# Nanobody substitutions at a helical site on an AbiEii/AbiGii family protein

A binder at this site has to cover exposed nonpolar side chains while accommodating the charged residues around them, several of them arginines. The largely helical site belongs to a nucleotidyl transferase AbiEii/AbiGii toxin family protein from Sphingomonadales, and the binder is a 116-residue nanobody. All structures and binding outcomes here are computed predictions, not measurements.

Target sequence, possibly a single domain: MIAMAFLDTYRQQVALLIRVLPFVAEERVFALKGGTAINLFVRDLPRLSVDIDLTYLPVEDRAASLAAIDAAMLRIAKRIEKGIRGARVHASRSAGENIVTKLIVRADEVQIKIEV

Starting nanobody: QVQLVESGGGLVRTGGSLRLSCAASGSTLKDSLTKWYRQAPGLQREWIATIIGGIFINYASSVEGRFTGSRENEETVYLYLNNLEPEDTAVYYCEVFDVDNLRDYWGQGTQVTVSS

Predicted complex (target, then binder):
């Protein structure tokens, strides 16, 4: 029973991740970290995380990087809500810099996270 | 009903190259997660690459830099195998997770043999 419910939820989360990824990919300033590949794509791992972990690619000063990250995350959030029926996105801000560093995407009774 | 067929395997010498394909019929790979695995005799199946929606490609460390994946149309995913070595000898499989059906599909595999 528990194993079957866990598998169904995992499949729904993977489906949500796949639908979300094109919107994330439009922001060329980000790349996926290897953690997403390990948690999502290797079947033997005990942890079942479908989080999208991003790395900011441009090399620039800290203030410019933080502003660009904030703007890109907000654009991603808006695109997801517009492009995926029934999706809601919650943006979480970092304590120190007050910029958006995490998005929680909820749809169809599952959620995934997008983090920088 | 989704059907997957791998092809492009064969016998090559060390240092050679092959292009594997995973072709879908009855569905599209546009909004899918495609994984490549390989299995050598007597060993466990090894994950080697993942393609998500044709945009994100991640590789196992054992093949990174030598193998390249691409999706050149909505029905076919390719895996380019370069600088092949005898330890790359295996049957290569593709697995597709279809977001519409929430189901996994496997192909029958294609043999790659790398000779000294």
């Amino acid at each position: 029973m528990i194993a079957m419910a866990f598998l169904d939820t995992y499949r729904q989360q993977v489906a949500l991740l796949i639908r979300v990824l094109p919107f994330v990919a439009e922001e060329r300033v980000f790349a996926l970290k290897g953690g997403t590949a390990i948690n999502l794509f290797v079947r033997d791992l005990p942890r079942l995380s479908v989080d999208i972990d991003l790395t900011y690619l441009p090399v620039e000063d800290r203030a410019a990087s933080l502003a660009a990250i904030d703007a890109a995350m907000l654009r991603i959030a808006k695109r997801i809500e517009k492009g995926i029926r029934g999706a809601r996105v919650h943006a979480s801000r970092s304590a120190g810099e007050n910029i958006v560093t995490k998005l929680i995407v909820r749809a169809d009774e599952v959620q995934i996270k997008i983090e920088v | 009903q989704v059907q997957l067929v791998e092809s492009g395997g064969g016998l090559v010498r060390t240092g050679g190259s092959l292009r594997l394909s995973c072709a879908a019929s009855g569905s599209t790979l546009k909004d899918s997660l495609t994984k490549w695995y390989r299995q050598a005799p007597g060993l466990q199946r090894e994950w080697i690459a993942t393609i998500i929606g044709g945009i994100f490609i991640n590789y196992a460390s054992s093949v990174e830099g030598r193998f390249t994946g691409s999706r050149e149309n909505e029905e076919t995913v390719y895996l380019y195998l370069n600088n092949l070595e005898p330890e790359d000898t295996a049957v290569y499989y593709c697995e597709v997770f279809d977001v519409d059906n929430l189901r996994d599909y496997w192909g029958q595999g294609t043999q790659v043999t790398v000779s000294s």

Numbering is sequential along each chain, not by an antibody scheme. Residues belong to the nanobody unless marked as the target's. Each step modifies the baseline, the best design so far.

## Step 1: S32→D + L33→I

The predicted affinity of this variant comes out far behind the baseline. In the starting CDR1, L33 rests against target I18 and S32 grazes it. The variant cannot be placed reliably, so the effects of added charge and altered branching remain unresolved.

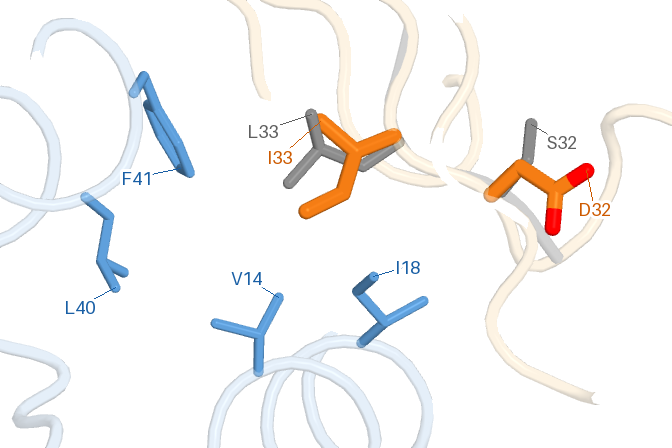
S32→D + L33→I, with old side chains in gray, new ones in orange, and target V14, I18, L40 and F41 in blue. Each close-up shows one of several predicted models, with close polar atoms joined by dashes; the text goes by what most predictions agree on, which may be fewer bonds.

## Step 2: N58→Y + F97→V

In modelled binding, a large advantage goes to the baseline. There, N58 in CDR2 meets target F41, and F97 in CDR3 spans target R11, V14, A15 and I18. Valine may be too short to cover that helix face, but the variant has no dependable pose and Y58 could also contribute.

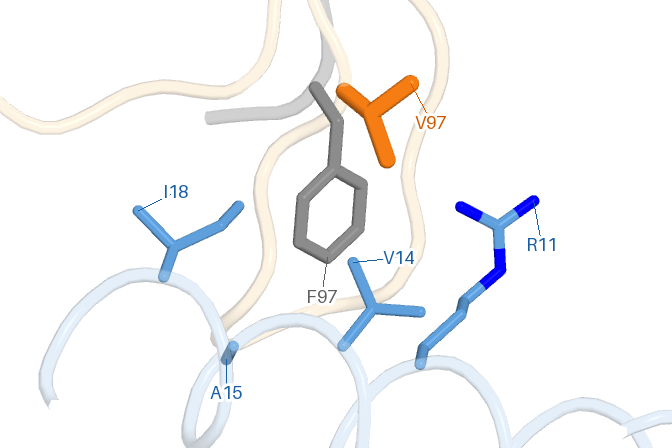
F97→V laid onto the earlier pose, beside target R11, V14, A15 and I18.

## Step 3: I55→M + F97→V + D104→W

With these substitutions, affinity is expected to decrease. The baseline's I55 in CDR2 touches target P22 and A25, while D104 in CDR3 forms salt bridges with target R11 and R43. The variant gives up both that charge and the F97 ring, and its uncertain placement leaves the cause open.

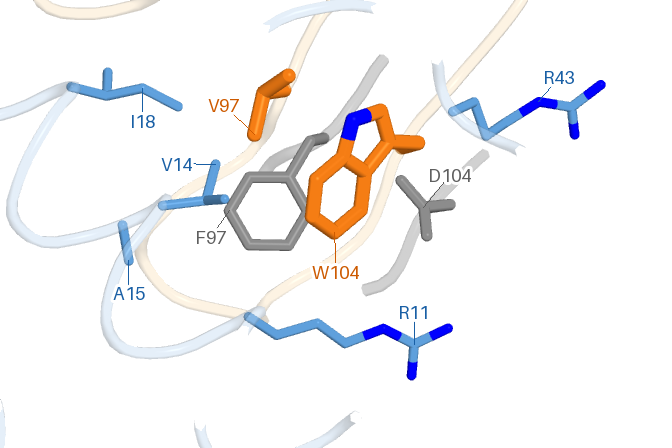
F97→V + D104→W with target R11, V14, A15, I18 and R43.

## Step 4: G53→S + F56→Y

This CDR2 variant comes out ahead in predicted affinity and becomes the baseline. G53 has no stable contact, whereas S53 brushes target I18 and P22. As the pose shifts, the ring at 56 keeps target L32, exchanges target L21 and A25 for I38, and hydrogen-bonds to the target backbone at G35 and T36. Tyrosine plausibly helps by combining packing with a polar anchor, although neither substitution is tested alone.

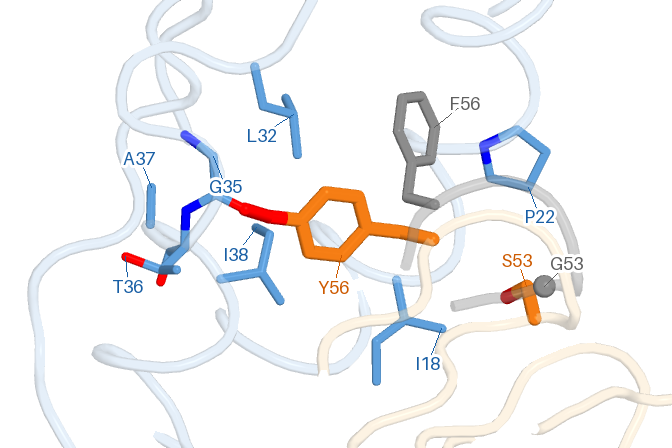
G53→S + F56→Y among target I18, P22, L32, G35, T36 and I38.

## Step 5: K35→L + Y56→W

The baseline holds the advantage in computed binding. K35 in CDR1 hydrogen-bonds to the backbone of target V42, while L35 finds no lasting partner. W56 contacts target L21, L32 and I38 without tyrosine's backbone bonds, and L102 in CDR3 leaves target R11 and Q12. These losses may outweigh what the larger ring buries.

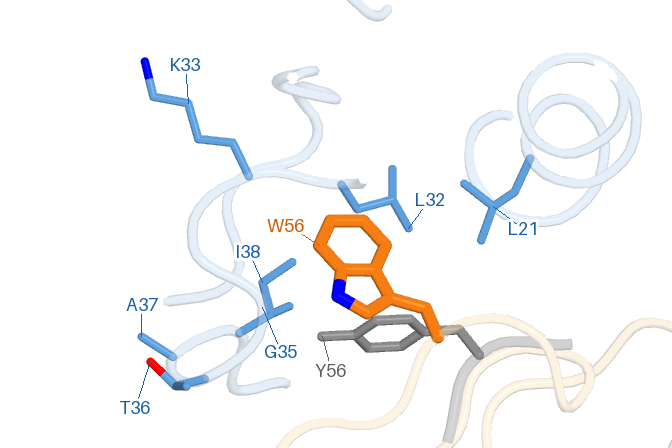
Y56→W near target L21, L32, G35, T36 and I38.

## Step 6: S32→W + D100→Q

Affinity is predicted to fall sharply. W32 loses serine's light touch on target I18, and position 100 in CDR3 has no steady contact before or after. The contacts do not explain so large a drop.

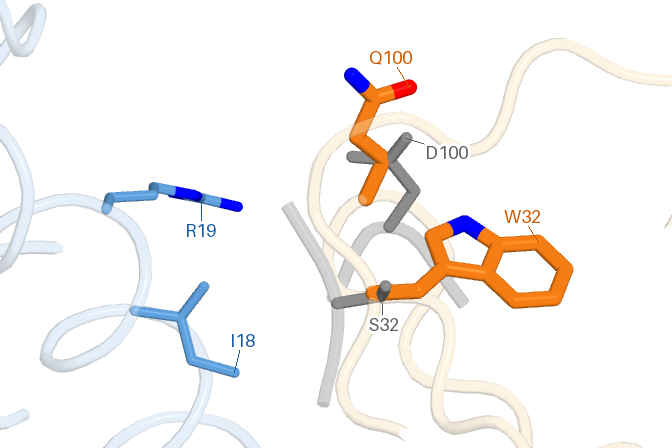
S32→W + D100→Q with target I18 and R19.

## Step 7: I55→F + F97→W + L102→Y

Set against the baseline, modelled affinity ends up far behind. Before substitution, I55 meets target P22, F97 covers the helix face, and L102 lies against target R11 and Q12. Enlarging all three may crowd the interface, but no reliable pose is available to confirm this.

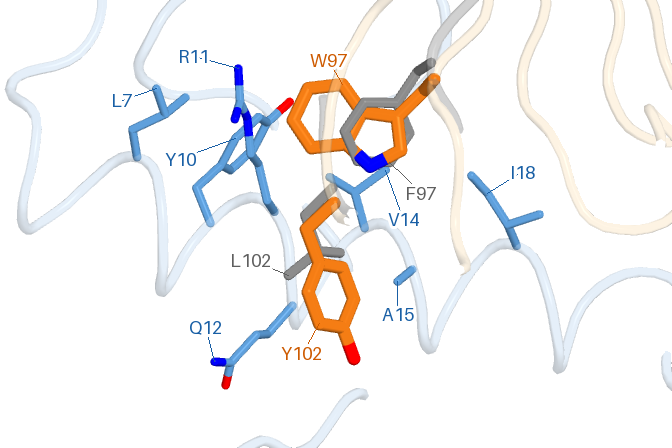
F97→W + L102→Y beside target R11, Q12, V14, A15 and I18.

## Step 8: K35→I + Y56→W

Predicted binding favors the baseline. I35 trades lysine's bond to target V42 for glancing contact with target L40 and F41. In a shifted pose, W56 retains only target L32, and I52 in CDR2 loses target I38. As in step 5, nonpolar bulk appears a poor replacement for the hydrogen bonds, though the two positions cannot be judged separately.

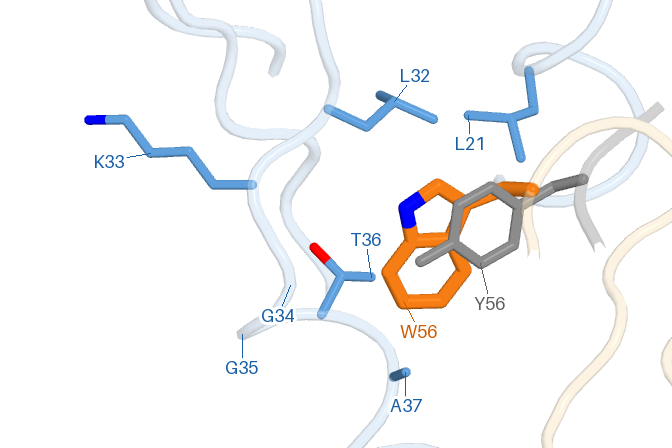
Y56→W with target L21, L32, G35 and T36.

## Step 9: S32→Y + N58→S + L102→W

Affinity is expected to drop with this combination. Y32 and S58 lose their predecessors' faint contacts, while W102 keeps target R11 and exchanges target Q12 for Y10 and V14. The pose moves, separating L33, I52 and Y56 from target I18, I38 and L32, respectively. The new aromatic contact may come at the expense of existing packing.

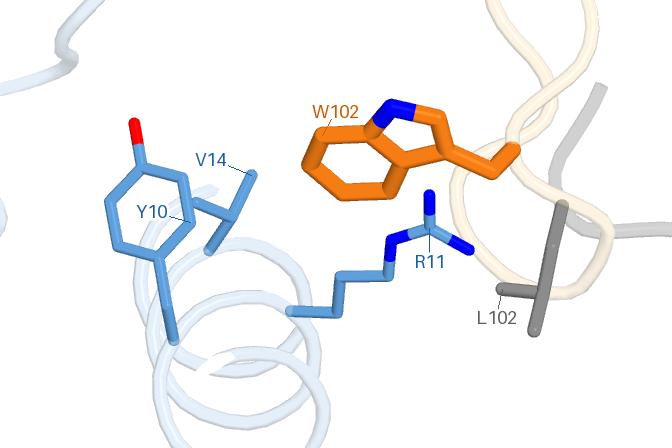
L102→W beside target Y10, R11 and V14, with the old binder laid onto the new pose.

## Step 10: I55→V + V99→A

The variant's computed affinity comes out ahead, and both substitutions carry forward. V55 reaches target L21, P22 and A25, where I55 meets only P22. In CDR3, A99 preserves valine's contacts with target A15 and I18.

Nearby, S53 now packs against target P22 and hydrogen-bonds to the backbone of target I18, while I52 moves from target I38 to F41. The smaller side chains may let the loops settle closer to the helix.

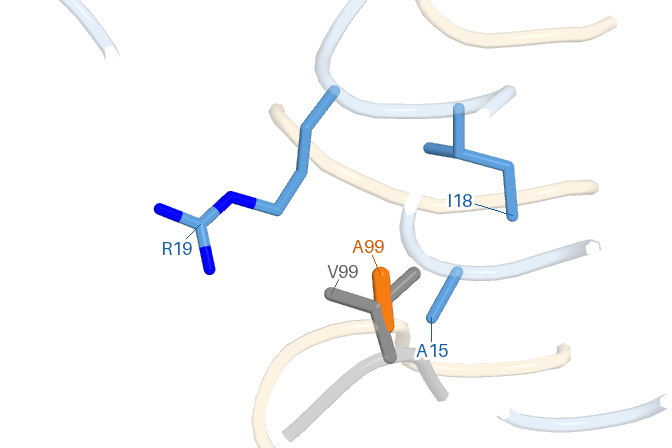
V99→A facing target A15, I18 and R19.

## Step 11: Y56→F + A99→T

The advantage in predicted binding lies with the baseline. Its Y56 now contacts target L32 and F41, whereas F56 keeps only L32. T99 meets target A15 and I18 as alanine does. Either reduced ring contact or a polar, branched group against nonpolar residues could be responsible.

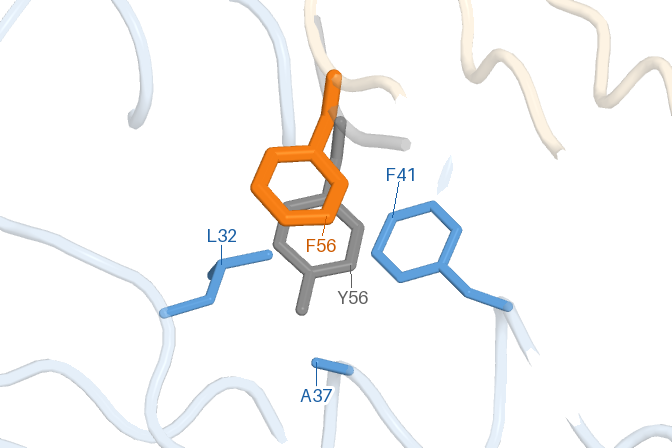
Y56→F near target L32, A37 and F41.

## Step 12: F97→L + A99→I + L102→N

A steep decrease in affinity is predicted. In the baseline, these CDR3 residues together cover target R11, Q12, V14, A15 and I18. Removing the ring, enlarging position 99 and making 102 polar could each disturb that fit, but the variant's position is too uncertain to tell.

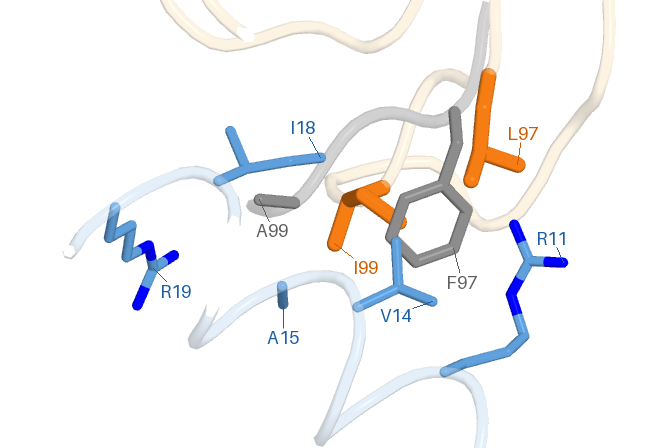
F97→L + A99→I with target R11, V14, A15, I18 and R19.

## Step 13: D31→L + Y56→P

This variant trails the baseline in modelled affinity. D31 in CDR1 lies against the oppositely charged target R19, a contact L31 lacks. P56 only grazes target A25, abandoning target L32 and F41. Although S32 gains packing on target I18, I52 loses target L21 and F41, and S53 loses its backbone bond. Proline may be reshaping CDR2.

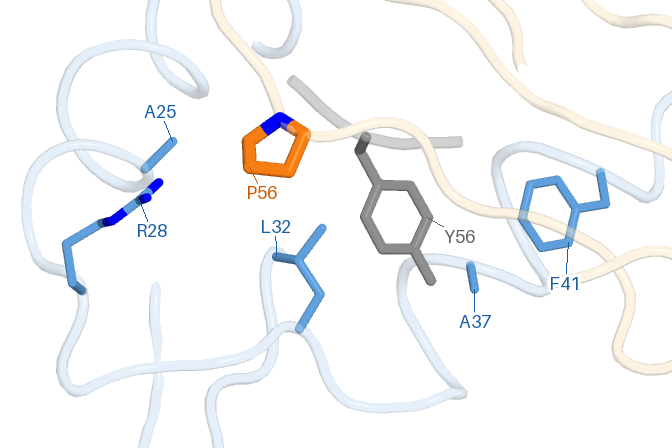
Y56→P with target A25, L32 and F41.

## Step 14: D31→V + V55→W

Computed binding gives the advantage to the baseline. V31 only skims target I18 and R19, and W55 keeps target A25 but loses L21 and P22. S53 loses its backbone bond and packing, suggesting that tryptophan props the loop away. Target D44 gains a salt bridge with nanobody K35 but also approaches the like-charged nanobody E95.

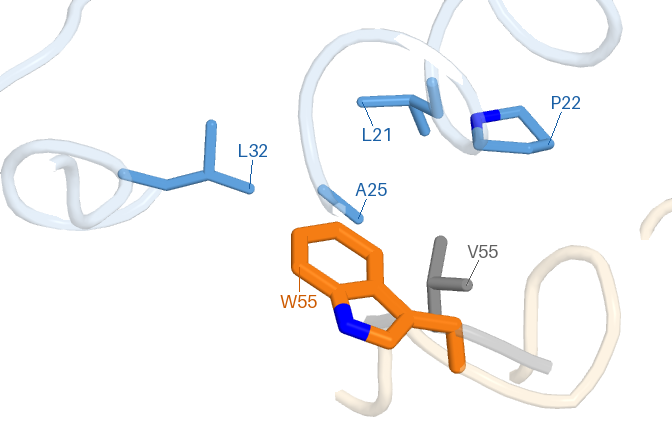
V55→W beside target L21, P22, A25 and L32.

## Step 15: D98→L + N101→S + D104→T

Affinity is expected to increase, and this CDR3 variant becomes the baseline. Positions 98 and 101 have no persistent target contact before or after, and T104 gives up aspartate's salt bridge with target R11. The contacts do not account for the gain, but that bridge is evidently dispensable in this combination.

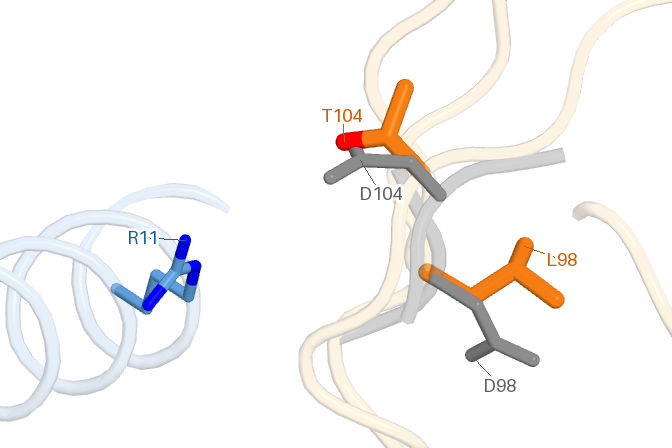
D98→L + D104→T with target R11.

## Step 16: T50→S + A99→R

Predicted affinity falls far behind the baseline. In CDR2, S50 turns threonine's slight contact with target F41 into packing and a backbone hydrogen bond, and Y56 gains target L21 and A25. However, R99 brings positive charge close to target R19, which A99 touches without repulsion, and both it and L33 lose target I18. Repulsion and lost packing probably outweigh the gains.

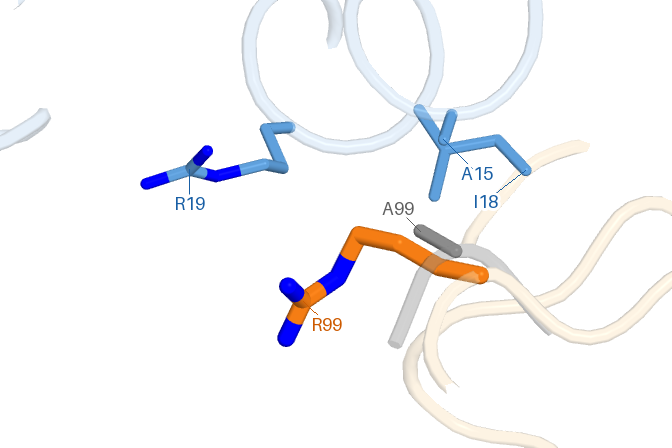
A99→R facing target A15, I18 and R19.

## The resulting design

The best design, from step 15, carries G53→S + I55→V + F56→Y + D98→L + V99→A + N101→S + D104→T. Its predicted binding is far better than the starting nanobody's, and its interface is modelled with confidence.

Final sequence: QVQLVESGGGLVRTGGSLRLSCAASGSTLKDSLTKWYRQAPGLQREWIATIISGVYINYASSVEGRFTGSRENEETVYLYLNNLEPEDTAVYYCEVFLADSLRTYWGQGTQVTVSS

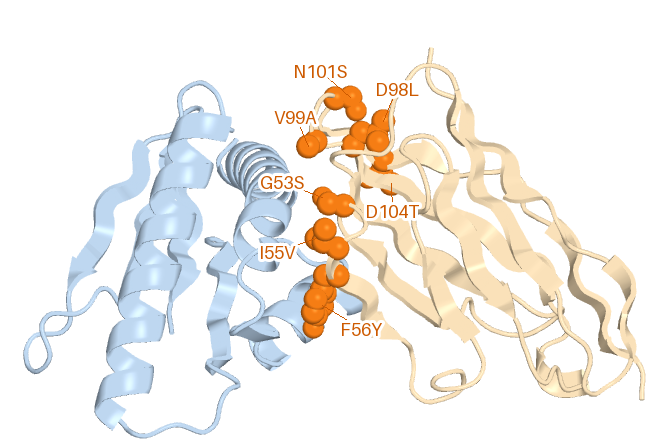
The final complex, with the target in pale blue, the nanobody in pale orange and side chains that differ from the start as orange spheres.

## What the target wants from a binder

The predictions favor close nonpolar coverage of the helix around target I18. L33, I52 and F97 supply it, with L102 extending to target R11 and Q12 and framework W47 covering target V42. Small side chains suit 55 and 99, as valine and alanine. Serine at 53 offers a hydrogen bond to the helix backbone, and tyrosine at 56 covers target L32. Complementary charges complete the interface, with D31 at target R19 and K35 at target D44.

The predictions disfavor variants that replace F97 or Y56, put large aromatics at 32, 55 or 102, make 31 or 35 nonpolar, or place positive charge beside target R19. Because every step combines substitutions, these preferences for individual positions remain inferences.